The target was phospholipase A2 inhibitor gamma subunit A from Laticauda semifasciata.

Target sequence: RSCEICHNFGADCESRAEECDSPEDQCGTVLLEVSQAPISFRTIHKNCFSSSLCKLERFDINIGHDSFMRGRIHCCDEEKCEGLQFPGLPLSLPNGYYCPGILGLFTVDSSEHEAICRGTETKCINIAGFRKERYPADIAYNIKGCVSSCPELSLSNRTHEEHRNDLIKVECTDASKIIPSE

Starting nanobody, numbered sequentially rather than by an antibody scheme: QVQLVESGGGMVQPGGSLRLSCAASGFTISDAWLSWVRRAPGKGPEWVSTISAYSGTTSYADSVKGRFTISRDNAKNTLYLQMNSLKPEDTALYYCTAIVVSDDSIFGPFTTYWGQGTQVTVSS

Predicted starting complex, target first:
Amino acid sequence: RSCEICHNFGADCESRAEECDSPEDQCGTVLLEVSQAPISFRTIHKNCFSSSLCKLERFDINIGHDSFMRGRIHCCDEEKCEGLQFPGLPLSLPNGYYCPGILGLFTVDSSEHEAICRGTETKCINIAGFRKERYPADIAYNIKGCVSSCPELSLSNRTHEEHRNDLIKVECTDASKIIPSE
Amino acid sequence: QVQLVESGGGMVQPGGSLRLSCAASGFTISDAWLSWVRRAPGKGPEWVSTISAYSGTTSYADSVKGRFTISRDNAKNTLYLQMNSLKPEDTALYYCTAIVVSDDSIFGPFTTYWGQGTQVTVSS
């Protein structure tokens, strides 16, 4: 199968068609939004994606401190998969749970903080990865926060196998309850 | 191979001016979100200023608004920070950073690069 391949900041990118490595791959588009005030940006990625990634369809990670990372995934049987948009941000209230939070766009070292969960967010996600063969060779990244549901990717090592230069681990656990001091 | 190299730091009296430079190689700076971050002695990192990819929209921390100006020169692939009316509290190690889109993973959609930093000291 031949799919559009490109990535960029914003909502569109110039693409070229390339053959997928796996016969089970679908063509897809991923729209990502990362916000950690004062920086907020979107990225678009068009590529061949696994069926497990295509079934994910979306994720929303509340990182705490008014920061978030969210994604929308659309896969199709056509070379060109269009139509993704983000819905408005939900107006959700704190729900009595918390998780560790990390997304350090501005820090030299990662540091955890307490992310106050909201609405239906009762799980904690921890995404950690390395990029091989990049300069510098040991670029690590870590994302933690509150989520409403655990993605199926947390149960599969296939995610890191689909990204040859990237080793990734996804863990998802129950959020901690905020216990009043009395 | 991506590299960011800061220069232009030094000692200056209060009220003085400095211009920091950050020479970039391995990517086109207009394709990246570029920031200046500073770390004062005994403190954690503090965001100073950002210039966005493509459009070049700028933003500043309240502590530096009206005194500092971020800019880039695409022909020289260099980021600048013009610092005027410097105060002792501006004393810090100043880093440039770049956020570049990556196609390696949907959960790691960007890479952040850091320079080694350049020291600015404001004292009488």

Every structure and binding change I describe came from a computational prediction, and none was observed in an experiment.

## Mutant 1: F107L

If I had to sum up the prediction for F107L in a word, it'd be neutral. In the binder's CDR3, F107 lay against the target's hydrophobic F59, I127, L153 and I168. As the pose shifted, leucine kept the last two and reached the target's L155, apparently trading one greasy fit for another. The starting design remained the parent sequence.

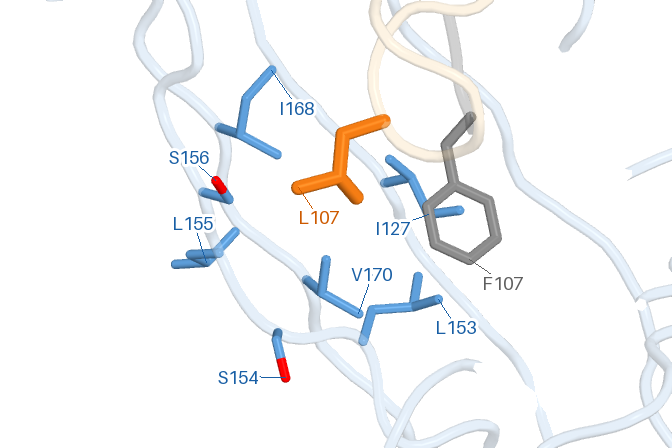
F107L, with the old side chain gray, the new one orange, and target residues including I127, L153 and I168 blue. Each close-up shows one of several predicted models, with close polar atoms joined by dashes; the text counts only contacts that most of the models share.

## Mutant 2: S102W

Next came S102W, a predicted regression from the parent sequence. This CDR3 serine only grazed the target's H7, H45, R131 and R134. Tryptophan leaned on R131 and gained a backbone hydrogen bond to H45, but the binder's W33, T50 and V101 lost contacts. Perhaps so large a ring sat awkwardly in that polar patch. It was dropped.

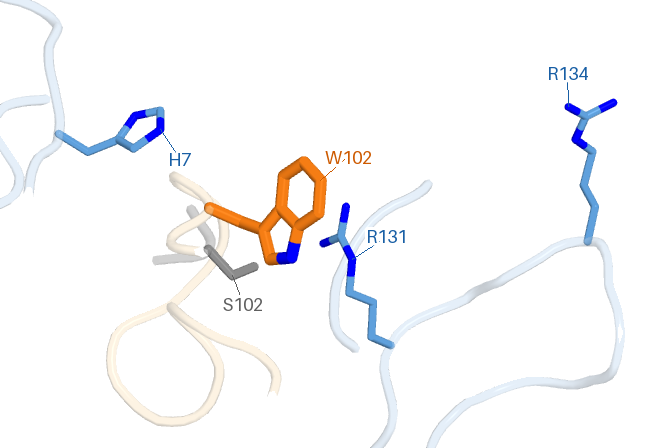
S102W beside the target's H7, R131 and R134.

## Mutant 3: G108H

Given G108H, the mutant was expected to surpass the parent sequence in binding. The CDR3 glycine had offered only a backbone hydrogen bond to the target's R131. Histidine gave that up and rested against the target's Y141, and I suspect that ring-to-ring contact outweighed the loss. G108H was carried forward.

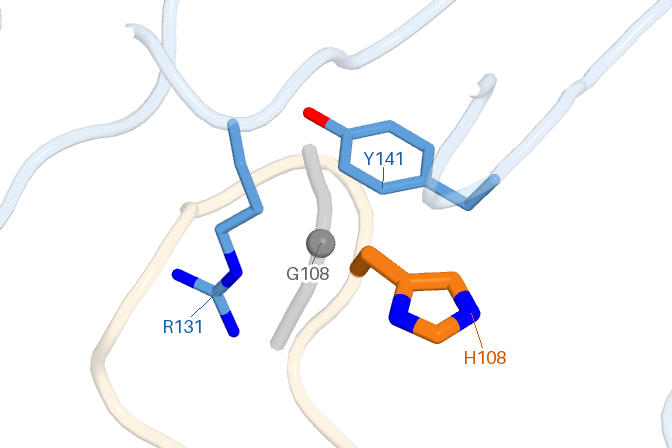
G108H with the target's R131 and Y141.

## Mutant 4: F107L

With H108 now in place, F107L made for a worse predicted binder. Leucine still touched the target's F59 and I127 and exchanged L155 for L153, so its own contacts explained little. Farther away, the binder's V37 and I99 let go of the target's F106 and F41, respectively. An edit tolerated in one background had become a cost in another, and phenylalanine stayed.

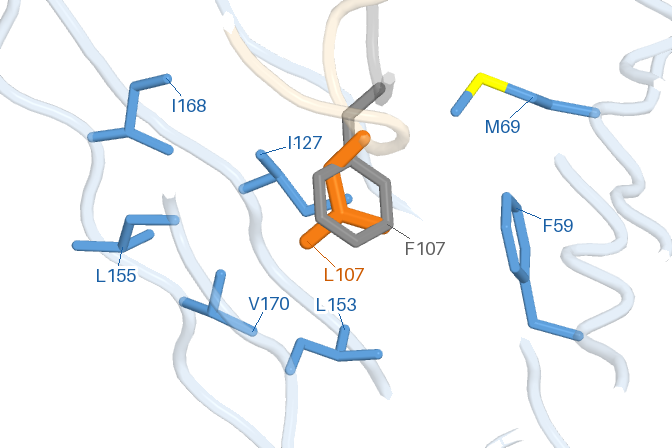
F107L among the target's F59, I127, L153 and L155.

## Mutant 5: W33L

For W33L, predicted binding was higher. In CDR1, tryptophan had spread across the target's F9, I39, S40 and F41, while leucine touched just the two phenylalanines. A smaller hydrophobic side chain may have fitted those rings more comfortably, even with less reach. W33L joined G108H in the parent sequence.

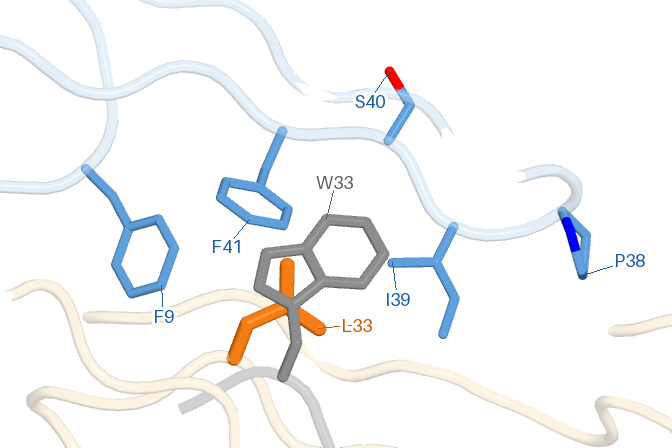
W33L facing the target's F9, I39, S40 and F41.

## Mutant 6: S102L

In a word, the prediction for S102L was neutral. Where serine had skimmed the target's H7 and H45, leucine made a backbone hydrogen bond to H45, but its side chain found no partner. As with tryptophan, hydrophobic bulk seemed to offer nothing in these polar surroundings, and serine remained.

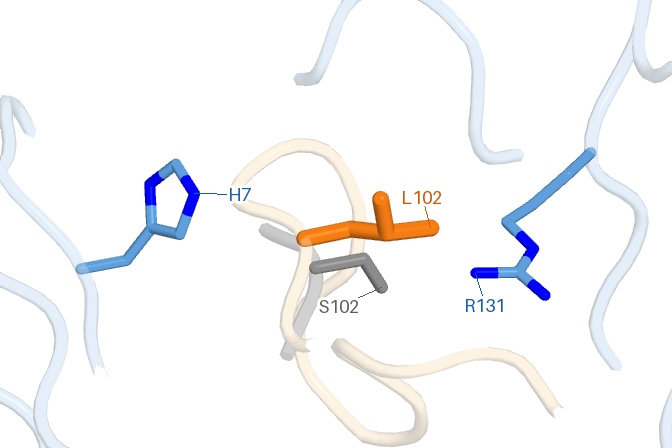
S102L near the target's H7 and R131.

## Mutant 7: T112F

T112F went down as a large predicted regression from the parent sequence. Threonine, late in CDR3, had only brushed the target's L105. Phenylalanine reached the target's F106, but the binder's S105 lost its hydrogen bond to target Y141, and binder V101 left target N8. Accommodating the ring may have disturbed the rest of the loop. The edit was discarded.

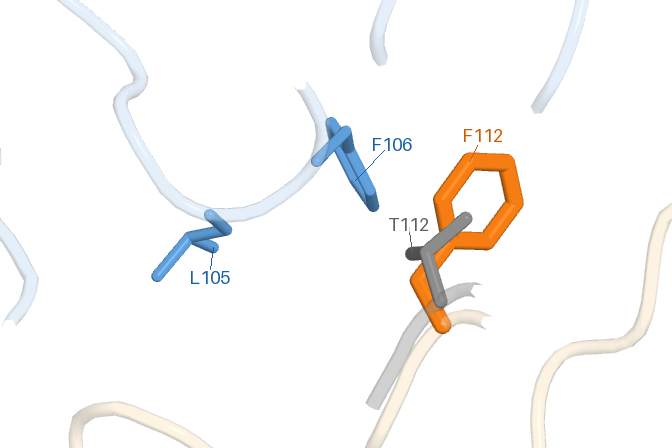
T112F alongside the target's L105 and F106.

## Mutant 8: H108V

With H108V, the mutant was expected to fall short of the parent sequence in binding. Valine still met the target's Y141 and restored the backbone hydrogen bond to its R131. However, the pose moved and the binder's S105 came away from Y141. Merely touching that tyrosine seemed insufficient, and a flat, polar ring may have suited it better than a branched side chain. Histidine was retained.

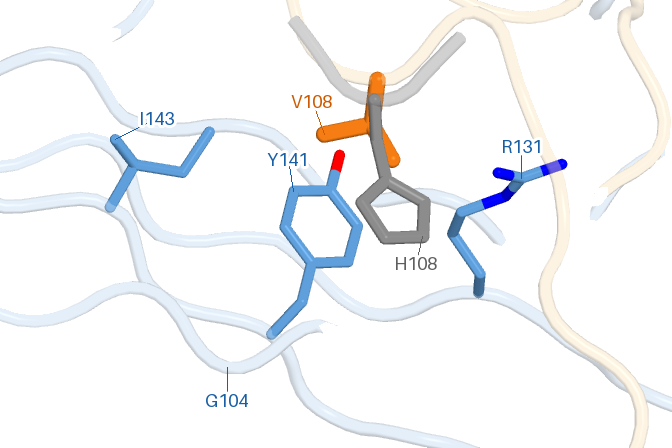
H108V with the target's R131, Y141 and I143.

## Mutant 9: T112Y

Against the target, T112Y made for an essentially unchanged binder in the prediction. Like phenylalanine, tyrosine swapped a glancing touch on the target's L105 for contact with its F106. The binder repositioned, and its W114 lost F106. Perhaps the new pose made room for the ring, but the contacts didn't explain why tyrosine fared so much better than phenylalanine. Threonine stayed.

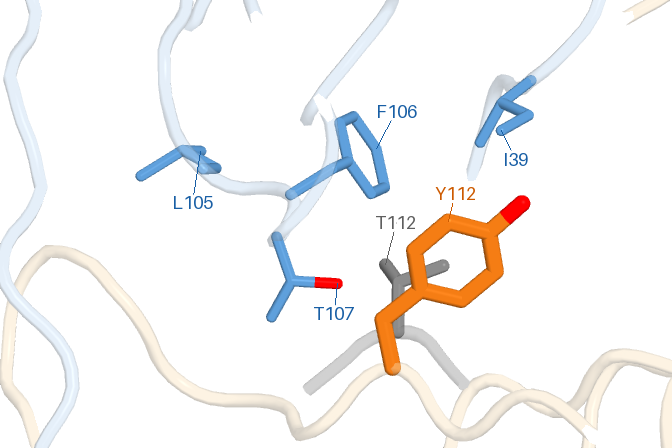
T112Y near the target's I39, L105, F106 and T107.

## Mutant 10: S105K

For S105K, computed binding was lower. This CDR3 serine had hydrogen-bonded to the target's Y141. The much longer lysine instead bonded to the backbone of target C48 and lay against F49 beside it. In the altered pose, the binder's F107 lost the target's F59 and I127, so the new contacts probably came at the expense of better ones. Lysine was not kept.

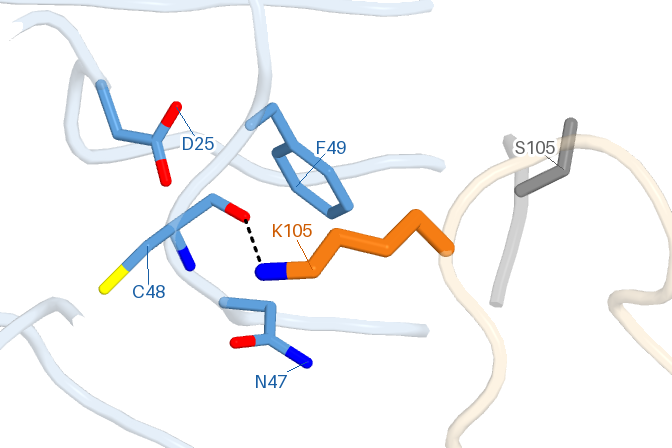
S105K by the target's N47, C48 and F49, with the old binder overlaid on the new pose.

## Mutant 11: F107K

My one word for the predicted effect of F107K would be worse. Phenylalanine had nestled among the target's F59, I127 and I168. In a shifted pose, lysine kept only I168 of these, forming a salt bridge with the target's E161 and hydrogen bonds with its Y141 and R158. Those polar links apparently couldn't repay leaving the hydrophobic patch, and the parent sequence stood.

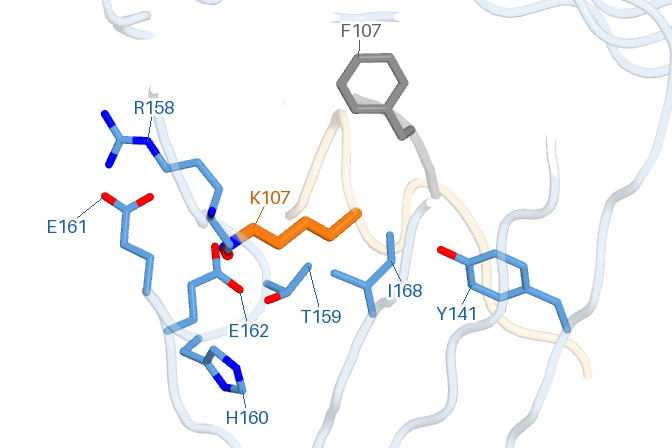
F107K with the target's Y141, R158, E161 and I168, with the old binder overlaid on the new pose.

## Mutant 12: S105I

Then came S105I, a predicted step back from the parent sequence. Isoleucine, lacking a hydroxyl, abandoned the target's Y141 for its V30, L32, H45 and F49. As with lysine here, the pose changed and the binder's F107 left the target's F59 and I127. Two very different side chains thus suggested that serine's hydrogen bond helped position the loop. Serine stayed.

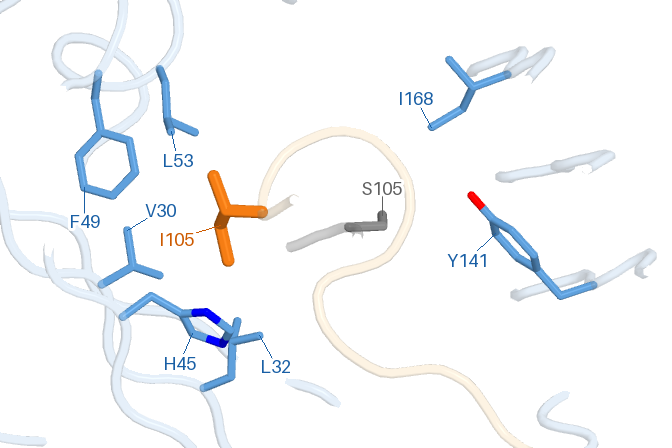
S105I among the target's V30, L32, H45, F49 and Y141.

## Mutant 13: P109G

Given P109G, the mutant was expected to roughly equal the parent sequence in binding. The CDR3 proline had sat against the target's L32, H45 and M69, whereas glycine scarcely reached the first two. Gains elsewhere, including a salt bridge from the binder's framework R39 to the target's D109, may have compensated. The edit wasn't adopted.

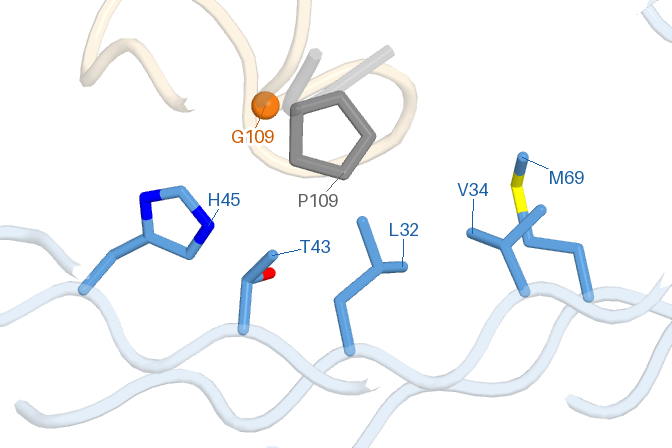
P109G beside the target's L32, H45 and M69.

## Mutant 14: L33I

L33I made for a binder of much the same predicted strength. Isoleucine met the target's F9 and F41 just as leucine had, which suggested that medium size and hydrophobicity mattered more here than where the side chain branched. The parent sequence kept leucine.

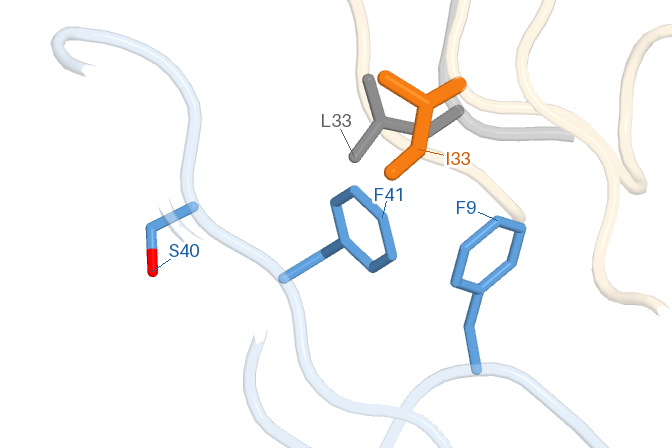
L33I facing the target's F9, S40 and F41.

## Mutant 15: S105D

For S105D, modelled binding held steady. Aspartate preserved the hydrogen bond to the target's Y141 and also touched its I168. Set beside lysine and isoleucine, that supported the idea that this position suited a short polar side chain able to bond with the tyrosine. With no clear gain, serine remained.

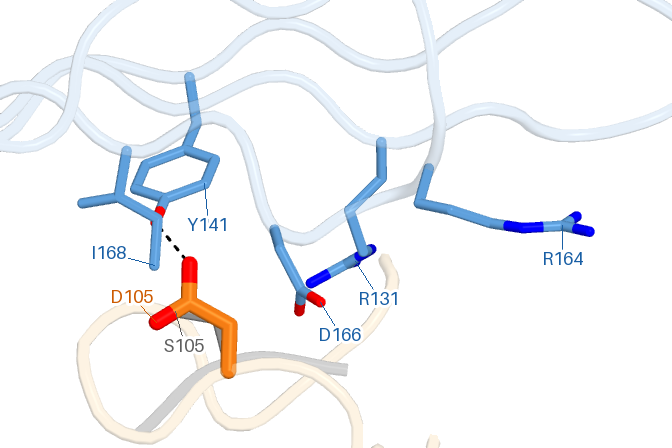
S105D with the target's Y141, D166 and I168.

## Mutant 16: T112W

To sum up the prediction for T112W, I'd need two words: far worse. Where threonine had lightly touched the target's L105, tryptophan stretched to its Q36, I39 and V108. Meanwhile, the binder's S105 lost the target's Y141, and the binder's W114 lost the target's F106. All three aromatics here seemed to displace existing contacts, though tyrosine escaped a net penalty. Tryptophan was set aside.

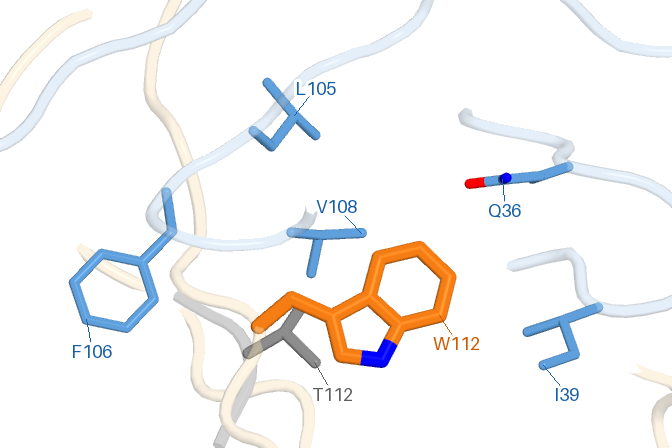
T112W among the target's Q36, I39, L105, F106 and V108.

## Mutant 17: F110Y

F110Y went down as a predicted improvement on the parent sequence. This CDR3 ring kept the target's F41 and L105 and lost its V34, while a backbone hydrogen bond formed to target R131. The binder's T97 also reached the target's F106, and binder S105 bonded to target D166. The added hydroxyl had no evident partner, so the benefit may have come from the loop settling differently. F110Y was kept.

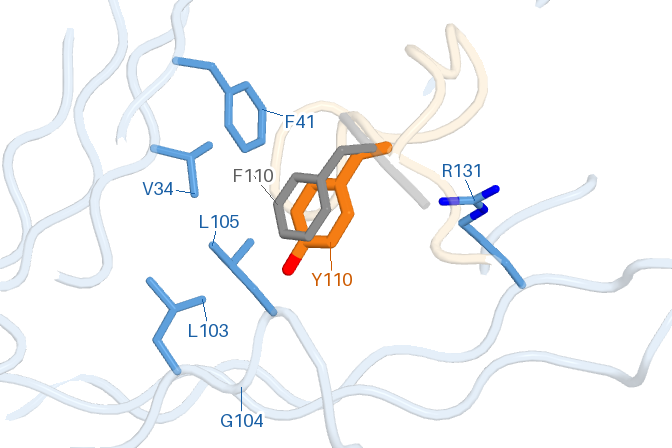
F110Y beside the target's V34, F41, L105 and R131.

## The resulting design

The best design overall was W33L+G108H+F110Y, predicted to bind far better than the start, and its interface was modelled with confidence.

Final sequence: QVQLVESGGGMVQPGGSLRLSCAASGFTISDALLSWVRRAPGKGPEWVSTISAYSGTTSYADSVKGRFTISRDNAKNTLYLQMNSLKPEDTALYYCTAIVVSDDSIFHPYTTYWGQGTQVTVSS

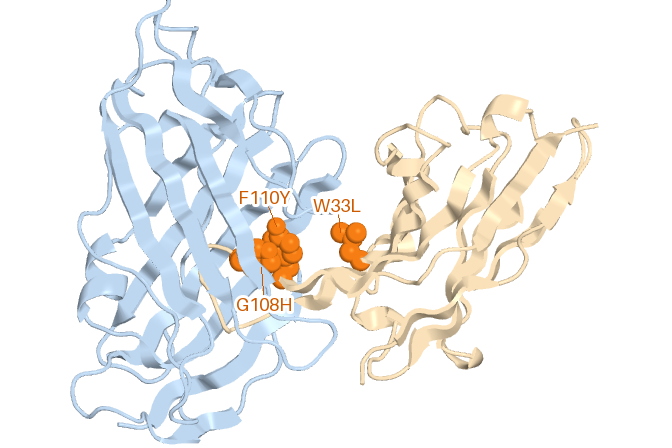
The whole final complex, with the target pale blue, the binder pale orange and the side chains of W33L+G108H+F110Y as orange spheres.

So what did this target want from a binder? The predictions favored a CDR3 that covered its hydrophobic strands. The binder's I106 and F107 shared the target's F59, with phenylalanine the safest choice at 107, while the binder's I99 and Y110 met the target's F41, with tyrosine preferred to phenylalanine at 110. In CDR1, they favored leucine or isoleucine at 33, against the target's F9 and F41. The binder's framework contributed too, with V37 and W114 on the target's F106 and W47 on the target's P38 and I39.

Alongside that greasy surface, they favored histidine at binder position 108 and a short hydrogen-bonding residue, serine or aspartate, at 105, both engaging the target's Y141. In the final model, the binder's S102, H108, Y110 and T111 all hydrogen-bonded to the target's R131.

The binder edits to avoid, by these predictions, were lysine at 107, lysine or isoleucine at 105, valine at 108, tryptophan at 102 and, above all, phenylalanine or tryptophan in place of the small threonine at 112. Each made new contacts, but each also gave up some that the binder already had.